Side-chain changes in a minibinder against a PepSY domain-containing protein

The target was a PepSY domain-containing protein from Schleiferilactobacillus, or possibly one domain of it: MAKAQRPWVYFAAGALTGLFTGTVQMYWHQHQQRLQLDHRLQQVKDLFLREGPIEGSWIEYQSHAYRAKDGRTVAVNYGGITRLEDGQLRQYEFIMDVPTGQLLDIYPLVQR

The starting binder had 70 residues: DEARELARAIGRNLLERMRNGARVHMYGNTFLEAIALALEDDPDLAARVRITLEPGDDPGTFDARAKFDD

Predicted complex (target, then binder):
Amino acid sequence: MAKAQRPWVYFAAGALTGLFTGTVQMYWHQHQQRLQLDHRLQQVKDLFLREGPIEGSWIEYQSHAYRAKDGRTVAVNYGGITRLEDGQLRQYEFIMDVPTGQLLDIYPLVQR
Amino acid sequence: DEARELARAIGRNLLERMRNGARVHMYGNTFLEAIALALEDDPDLAARVRITLEPGDDPGTFDARAKFDD
Repeated sequence: MAKAQRPWVYFAAGALTGLFTGTVQMYWHQHQQRLQLDHRLQQVKDLFLREGPIEGSWIEYQSHAYRAKDGRTVAVNYGGITRLEDGQLRQYEFIMDVPTGQLLDIYPLVQR
Repeated sequence: DEARELARAIGRNLLERMRNGARVHMYGNTFLEAIALALEDDPDLAARVRITLEPGDDPGTFDARAKFDD
């Protein structure tokens, strides 16, 4: 009888199952992160919309290392809001803490 | 004039953000004009970038993203 089932068959099946499960969890996690970042962007947009219409907005889904004022390195997301102010296009960039969504900084982009 | 150069600078910044994977949400044509001004000054980049527009969540808005063939 083929009583000694080939151990590599169970090994391969487990590996394939692990890869599939990991891939689905990775995709779902990335999707949830994007939804959270879109929500956080909307919160910043709402602050600007109280003062008038905006021309556009963006957020980078990829995080970056940022040296906070206290010298610690934290993970952040960069985003921006653009509007017409006095007939001129102005862009504001903001920096948001990845774990908390706290706005760490917001400043106008100055053209040189 | 000065307003035009400000728009061009914003367009260059937007292209850089899209290169980093940002999705740009557009509420009007001024973003497209800004990007067009930036590409006008950089024809090699204009030949290498593909910008995709999709309808945004709000009526009359668009989401833009870009792919660069470097």

The site lay mostly on the target's strands. The binder's first helix rested against target W58 and E60, the stretch from Q88 to E93, and L109 and Q111. Its first strand and the following loop paired with the backbone of target E55 and S57, while its second helix reached target T82 and L89. All structures and binding outcomes here are predictions from modelled interfaces, not measurements.

Each design was made from the best one so far, called the template, and compared with it. Changes always refer to the binder, and target residues are marked as such.

The first design carried N13T in the first helix, where the asparagine had hydrogen-bonded to target Q91 and touched target L109. Predicted binding was reduced. No reliable pose emerged, but the shorter, branched threonine may have fitted this helical position less well.

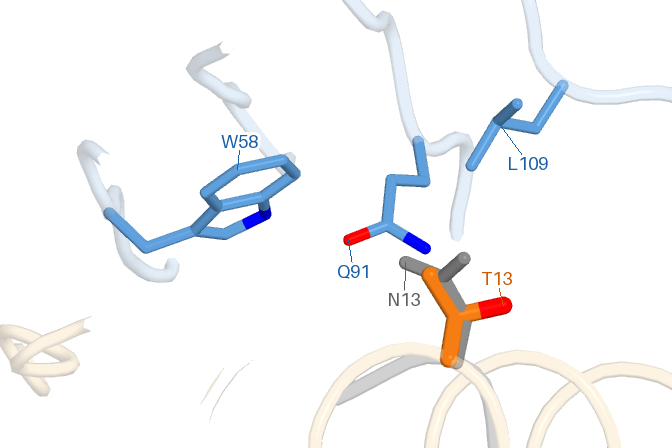
N13T near target W58, Q91 and L109, with the old side chain in gray, the new one in orange and target residues in blue. Each close-up shows one of several predicted models, with close polar atoms joined by dashes; the discussion ignores those that don't recur across predictions.

One turn along the helix, R17L replaced an arginine that lay against target W58 and formed salt bridges with target E60 and E93. The design ranked worse and could not be placed with confidence. Leucine has no charge to offer two acidic neighbours, which probably explained the loss.

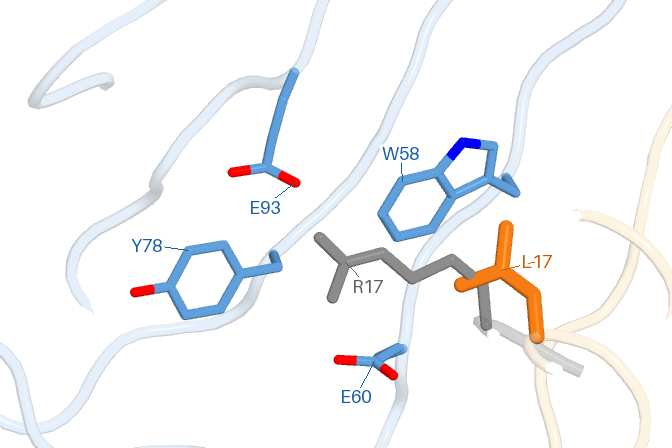
R17L beside target W58, E60, Y78 and E93.

Y27Q altered a loop tyrosine that hydrogen-bonded to target K45, touched target I54, E55 and G56, and paired with the E55 backbone. Predicted binding was essentially unchanged, so the template stayed. Glutamine lost target K45 and G56 but kept the other contacts, including the backbone bond, suggesting that the tyrosine ring and hydroxyl were dispensable.

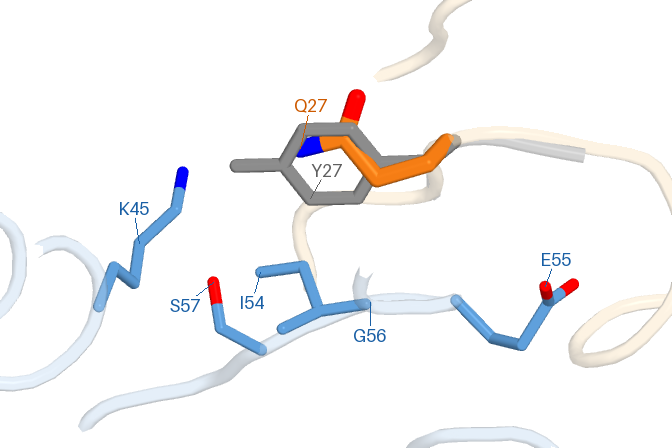
Y27Q with target K45 and I54 to S57.

A22E+Y27N changed the same tyrosine together with a loop alanine resting on target E60. The modelled interaction got weaker, and the pose was uncertain. The new glutamate may have been repelled by target E60, although the asparagine could also have contributed.

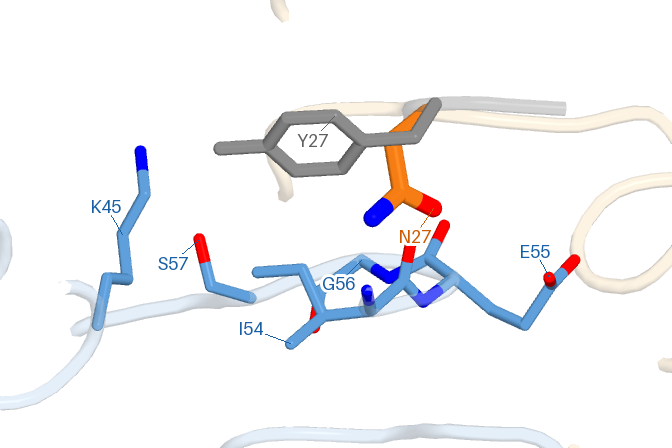
Y27N, laid onto the earlier design's pose, near target K45, I54 and E55.

I10L+R17M+N20I spanned the first helix. I10 had contacted target L89, R90 and Q91, R17 had bridged the two target glutamates, and N20 had hydrogen-bonded to target E60. This combination ranked worse, with no dependable pose. Losing the arginine's charge was a plausible cause, as with R17L, but the three effects could not be separated.

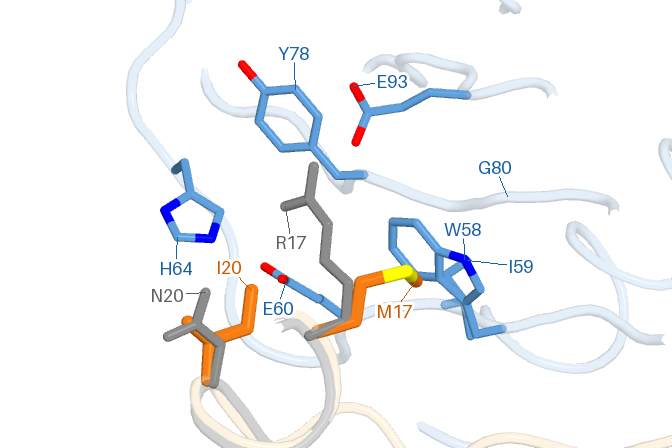
R17M and N20I, laid onto the earlier design's pose, around target W58, E60, Y78 and E93.

Next came H25L+Y27F+L32I. H25 in the strand had touched target S57 and paired with its backbone, Y27 had reached target K45 and I54 to G56, and L32 in the second helix had made no lasting target contact. Predicted binding improved, and this design became the template. L25 and F27 kept the backbone bonds to target S57 and E55 while shedding other contacts. Binder R23 gained a salt bridge to target D38 and a backbone bond to target I59. The strand may therefore have settled into a longer pairing, though no single change could be credited.

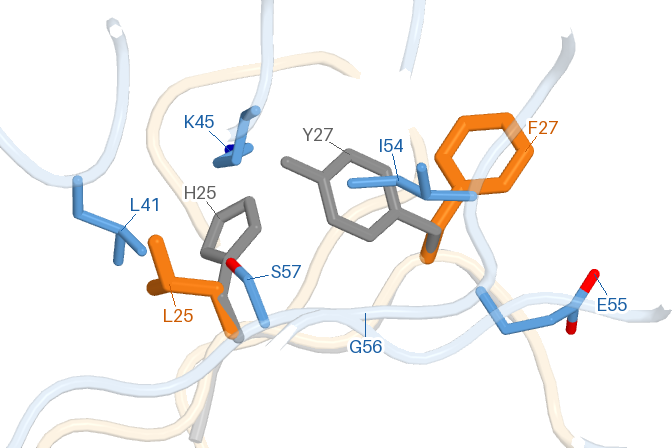
Y27F and H25L alongside target L41, K45, E55 and S57.

R17Y put an aromatic ring in place of the arginine that joined target W58, E60 and E93. The design ranked far worse and gave no trustworthy pose. Tyrosine can stack against tryptophan, but here it presumably added rigid bulk while removing both salt bridges.

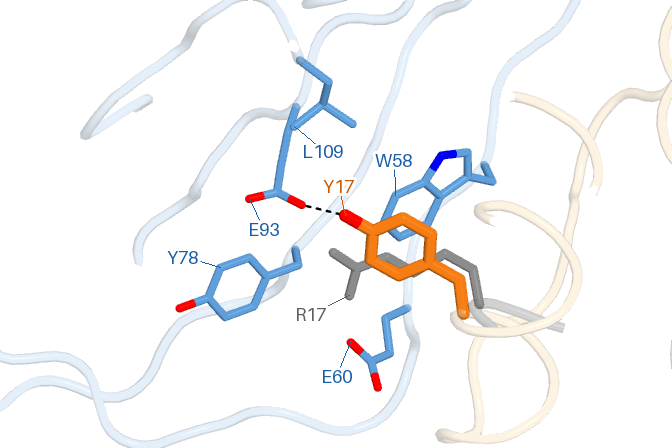
R17Y among target W58, E60, Y78, E93 and L109.

M26K changed a strand methionine that only grazed target E55 and G56. The ranking hardly moved, and methionine was retained. Lysine stayed just as peripheral and formed no salt bridge. Elsewhere, binder N29 and T30 gained backbone hydrogen bonds to target E55 and binder A3 met target Q88, while binder L14 and T30 lost packing against target W58 and E55, respectively. These shifts may have cancelled out.

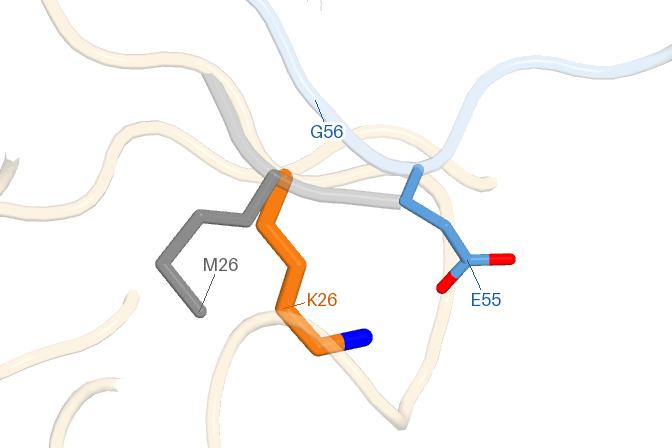
M26K next to target E55 and G56.

R17S exchanged the arginine between target E60 and E93 for a small polar residue. Predicted binding was reduced, and the binder's placement was unreliable. With aliphatic, aromatic and small polar replacements all ranking lower, the position seemed to need arginine's reach and positive charge.

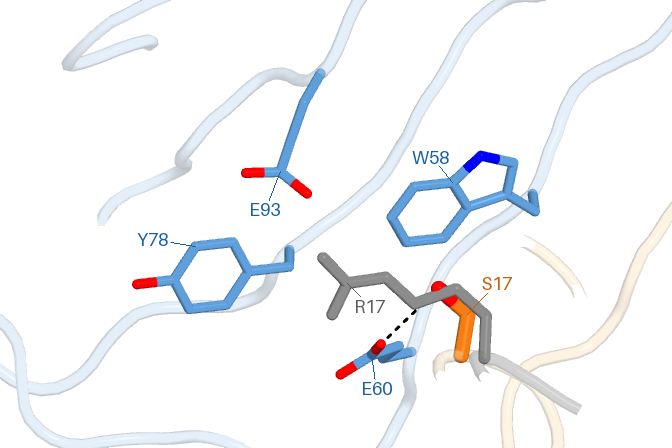
R17S with target W58, E60, Y78 and E93.

G28P replaced the glycine at the start of the second helix, which had only brushed target E55. The modelled interaction got much stronger, and the change was carried forward. Proline itself made no steady target contact. Binder M26 now lay against target G56 and T82, binder F31 lost its contacts with these and with target E55, and binder D58 formed a salt bridge with target K45. Proline restricts the backbone and often suits a helix's first turn, so it may have held this region in a more favorable shape.

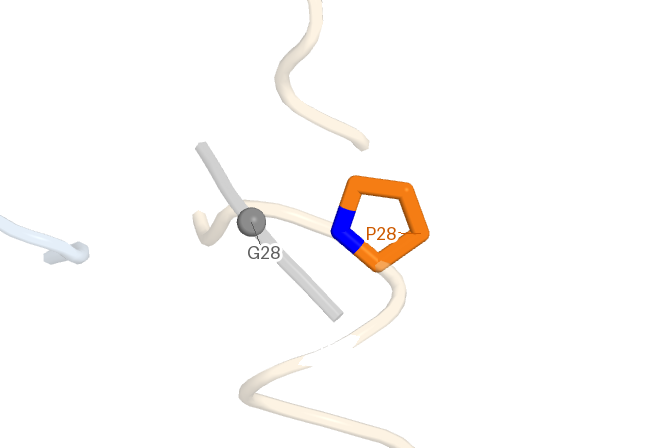
G28P, with the old binder laid onto the new pose and no target residue close enough to be drawn.

N13H changed an asparagine that, in this template, hydrogen-bonded to both target Q91 and E93 and touched target L109. It ranked worse. Histidine kept the contacts with target E93 and L109 but lost the bond to Q91, suggesting that the small amide was better shaped to serve both partners.

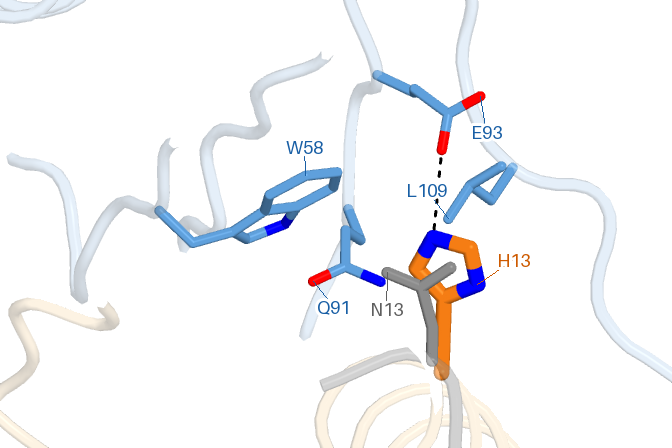
N13H near target W58, Q91, E93 and L109.

E5D+L6Q+N13T altered that asparagine again, along with E5, which skimmed target Q111, and L6, which rested on target Q88 and Q111. Predicted binding was reduced. D5 stayed marginal, Q6 hydrogen-bonded to target Q111 but left Q88, and T13 held target Q91 without E93 or L109. Binder I10 traded target R90 for T82, binder M26 lost target T82, and binder N20 lost its bond to target E60. N13T probably contributed, having ranked worse alone on the starting binder.

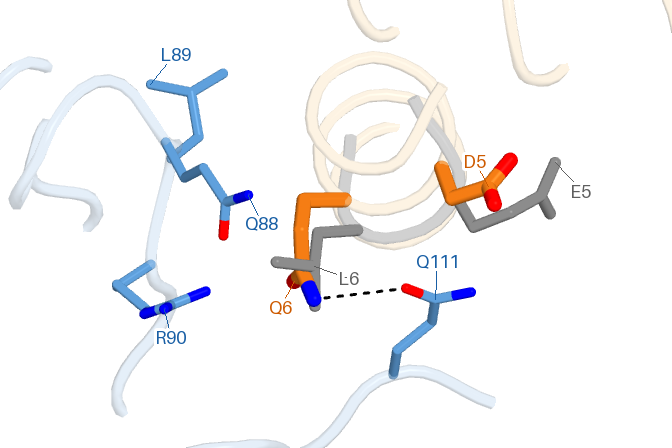
L6Q and E5D with target Q88, L89, R90 and Q111.

A3S+A34L changed two alanines, one in the first helix that scarcely reached target Q88 and one in the second with no stable target contact. The design ranked better and became the template. S3 now touched target Q88 and L34 met target L89, while binder L6 and I10 gained contacts with target R90 and L109, respectively. Hydrophobic packing between binder L34 and target L89 was a plausible benefit, though neither change was tested alone.

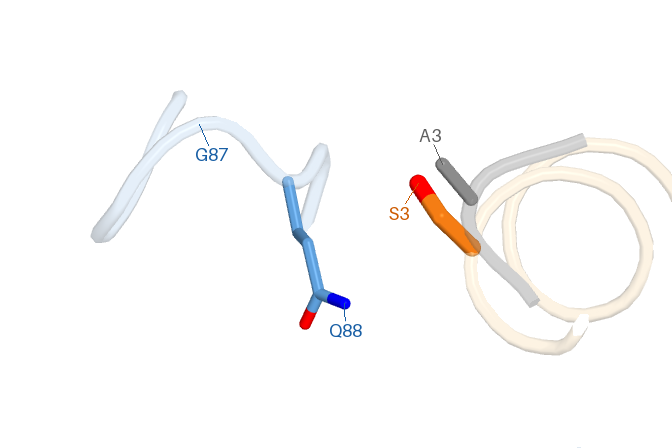
A3S beside target G87 and Q88.

N20G+L25F replaced the asparagine bonded to target E60 and the leucine paired with the backbone of target S57. The modelled interaction weakened. F25 kept the backbone bond and reached target L41, but G20 made only glancing contact with target E60 and Q62, and binder R23 lost its salt bridge to target D38. These polar losses, perhaps with glycine loosening the helix, may have outweighed the added packing.

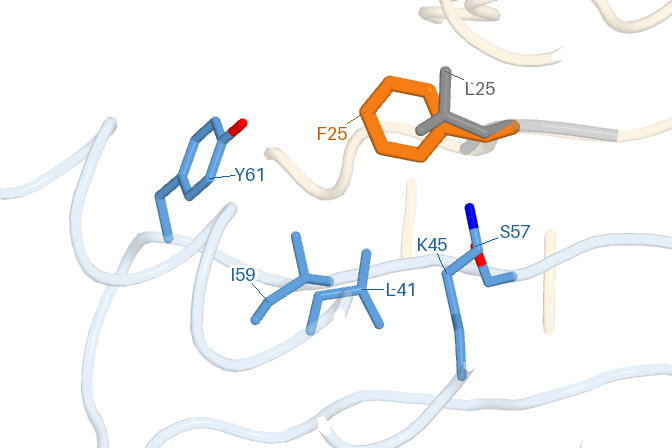
L25F among target L41, K45, S57, I59 and Y61.

E5R+A22E reversed a charge at the edge of the site, near target Q111, and changed the alanine lying on target E60. Predicted binding was greatly reduced, with no reliable pose. Both designs containing A22E had now ranked lower, consistent with repulsion or crowding at target E60, although each carried another change that could have mattered.

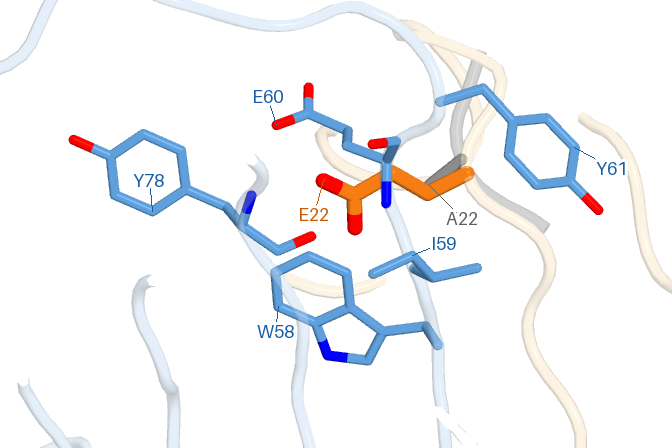
A22E, laid onto the earlier design's pose, near target W58, E60, Y61 and Y78.

S3A+A9S restored alanine where serine touched target Q88 and altered a helix residue in faint contact with target L109 and Q111. Predicted binding was about unchanged, and the template was kept. A3 still touched target Q88, and S9 remained at the fringe. This suggested, without isolating it, that A34L had mattered more than A3S.

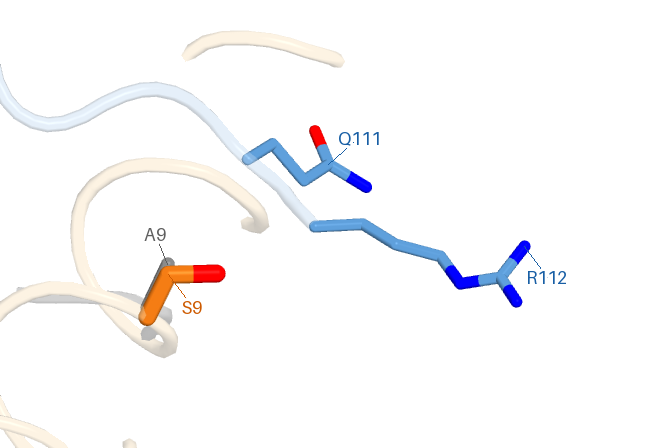
A9S next to target Q111 and R112.

The best design overall carried A3S+H25L+Y27F+G28P+L32I+A34L. It ranked far better than the starting binder, and its interface was predicted with confidence.

Its sequence was: DESRELARAIGRNLLERMRNGARVLMFPNTFIELIALALEDDPDLAARVRITLEPGDDPGTFDARAKFDD

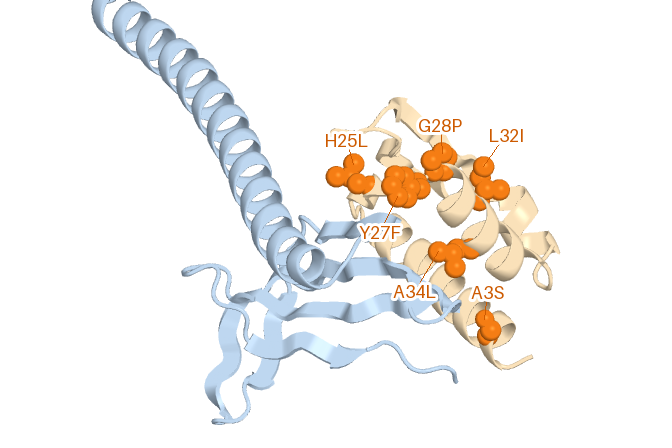
The whole final complex, with the target in pale blue, the binder in pale orange and side chains that differ from the start as orange spheres.

The predictions favored a first helix that matched the target's acidic patch: arginine at binder position 17 for target E60 and E93, asparagine at 13 for target Q91 and E93, and probably asparagine at 20 for target E60. Hydrophobic residues surrounded this polar centre, with binder L14 and V24 on target W58, binder I10 and L34 on target L89, and binder L6 on target R90 and V110.

They also favored backbone pairing from binder R23, L25 and F27 to target I59, S57 and E55, with some freedom in the side chain at 27. Salt bridges from binder R23 and D58 to target D38 and K45 accompanied that pairing, and proline at binder position 28 gave the clearest predicted gain from a single change. The changes to avoid were uncharged replacements for R17 and threonine or histidine at 13. Glutamate at 22 and glycine at 20 also looked unfavorable, though both were seen only in combinations.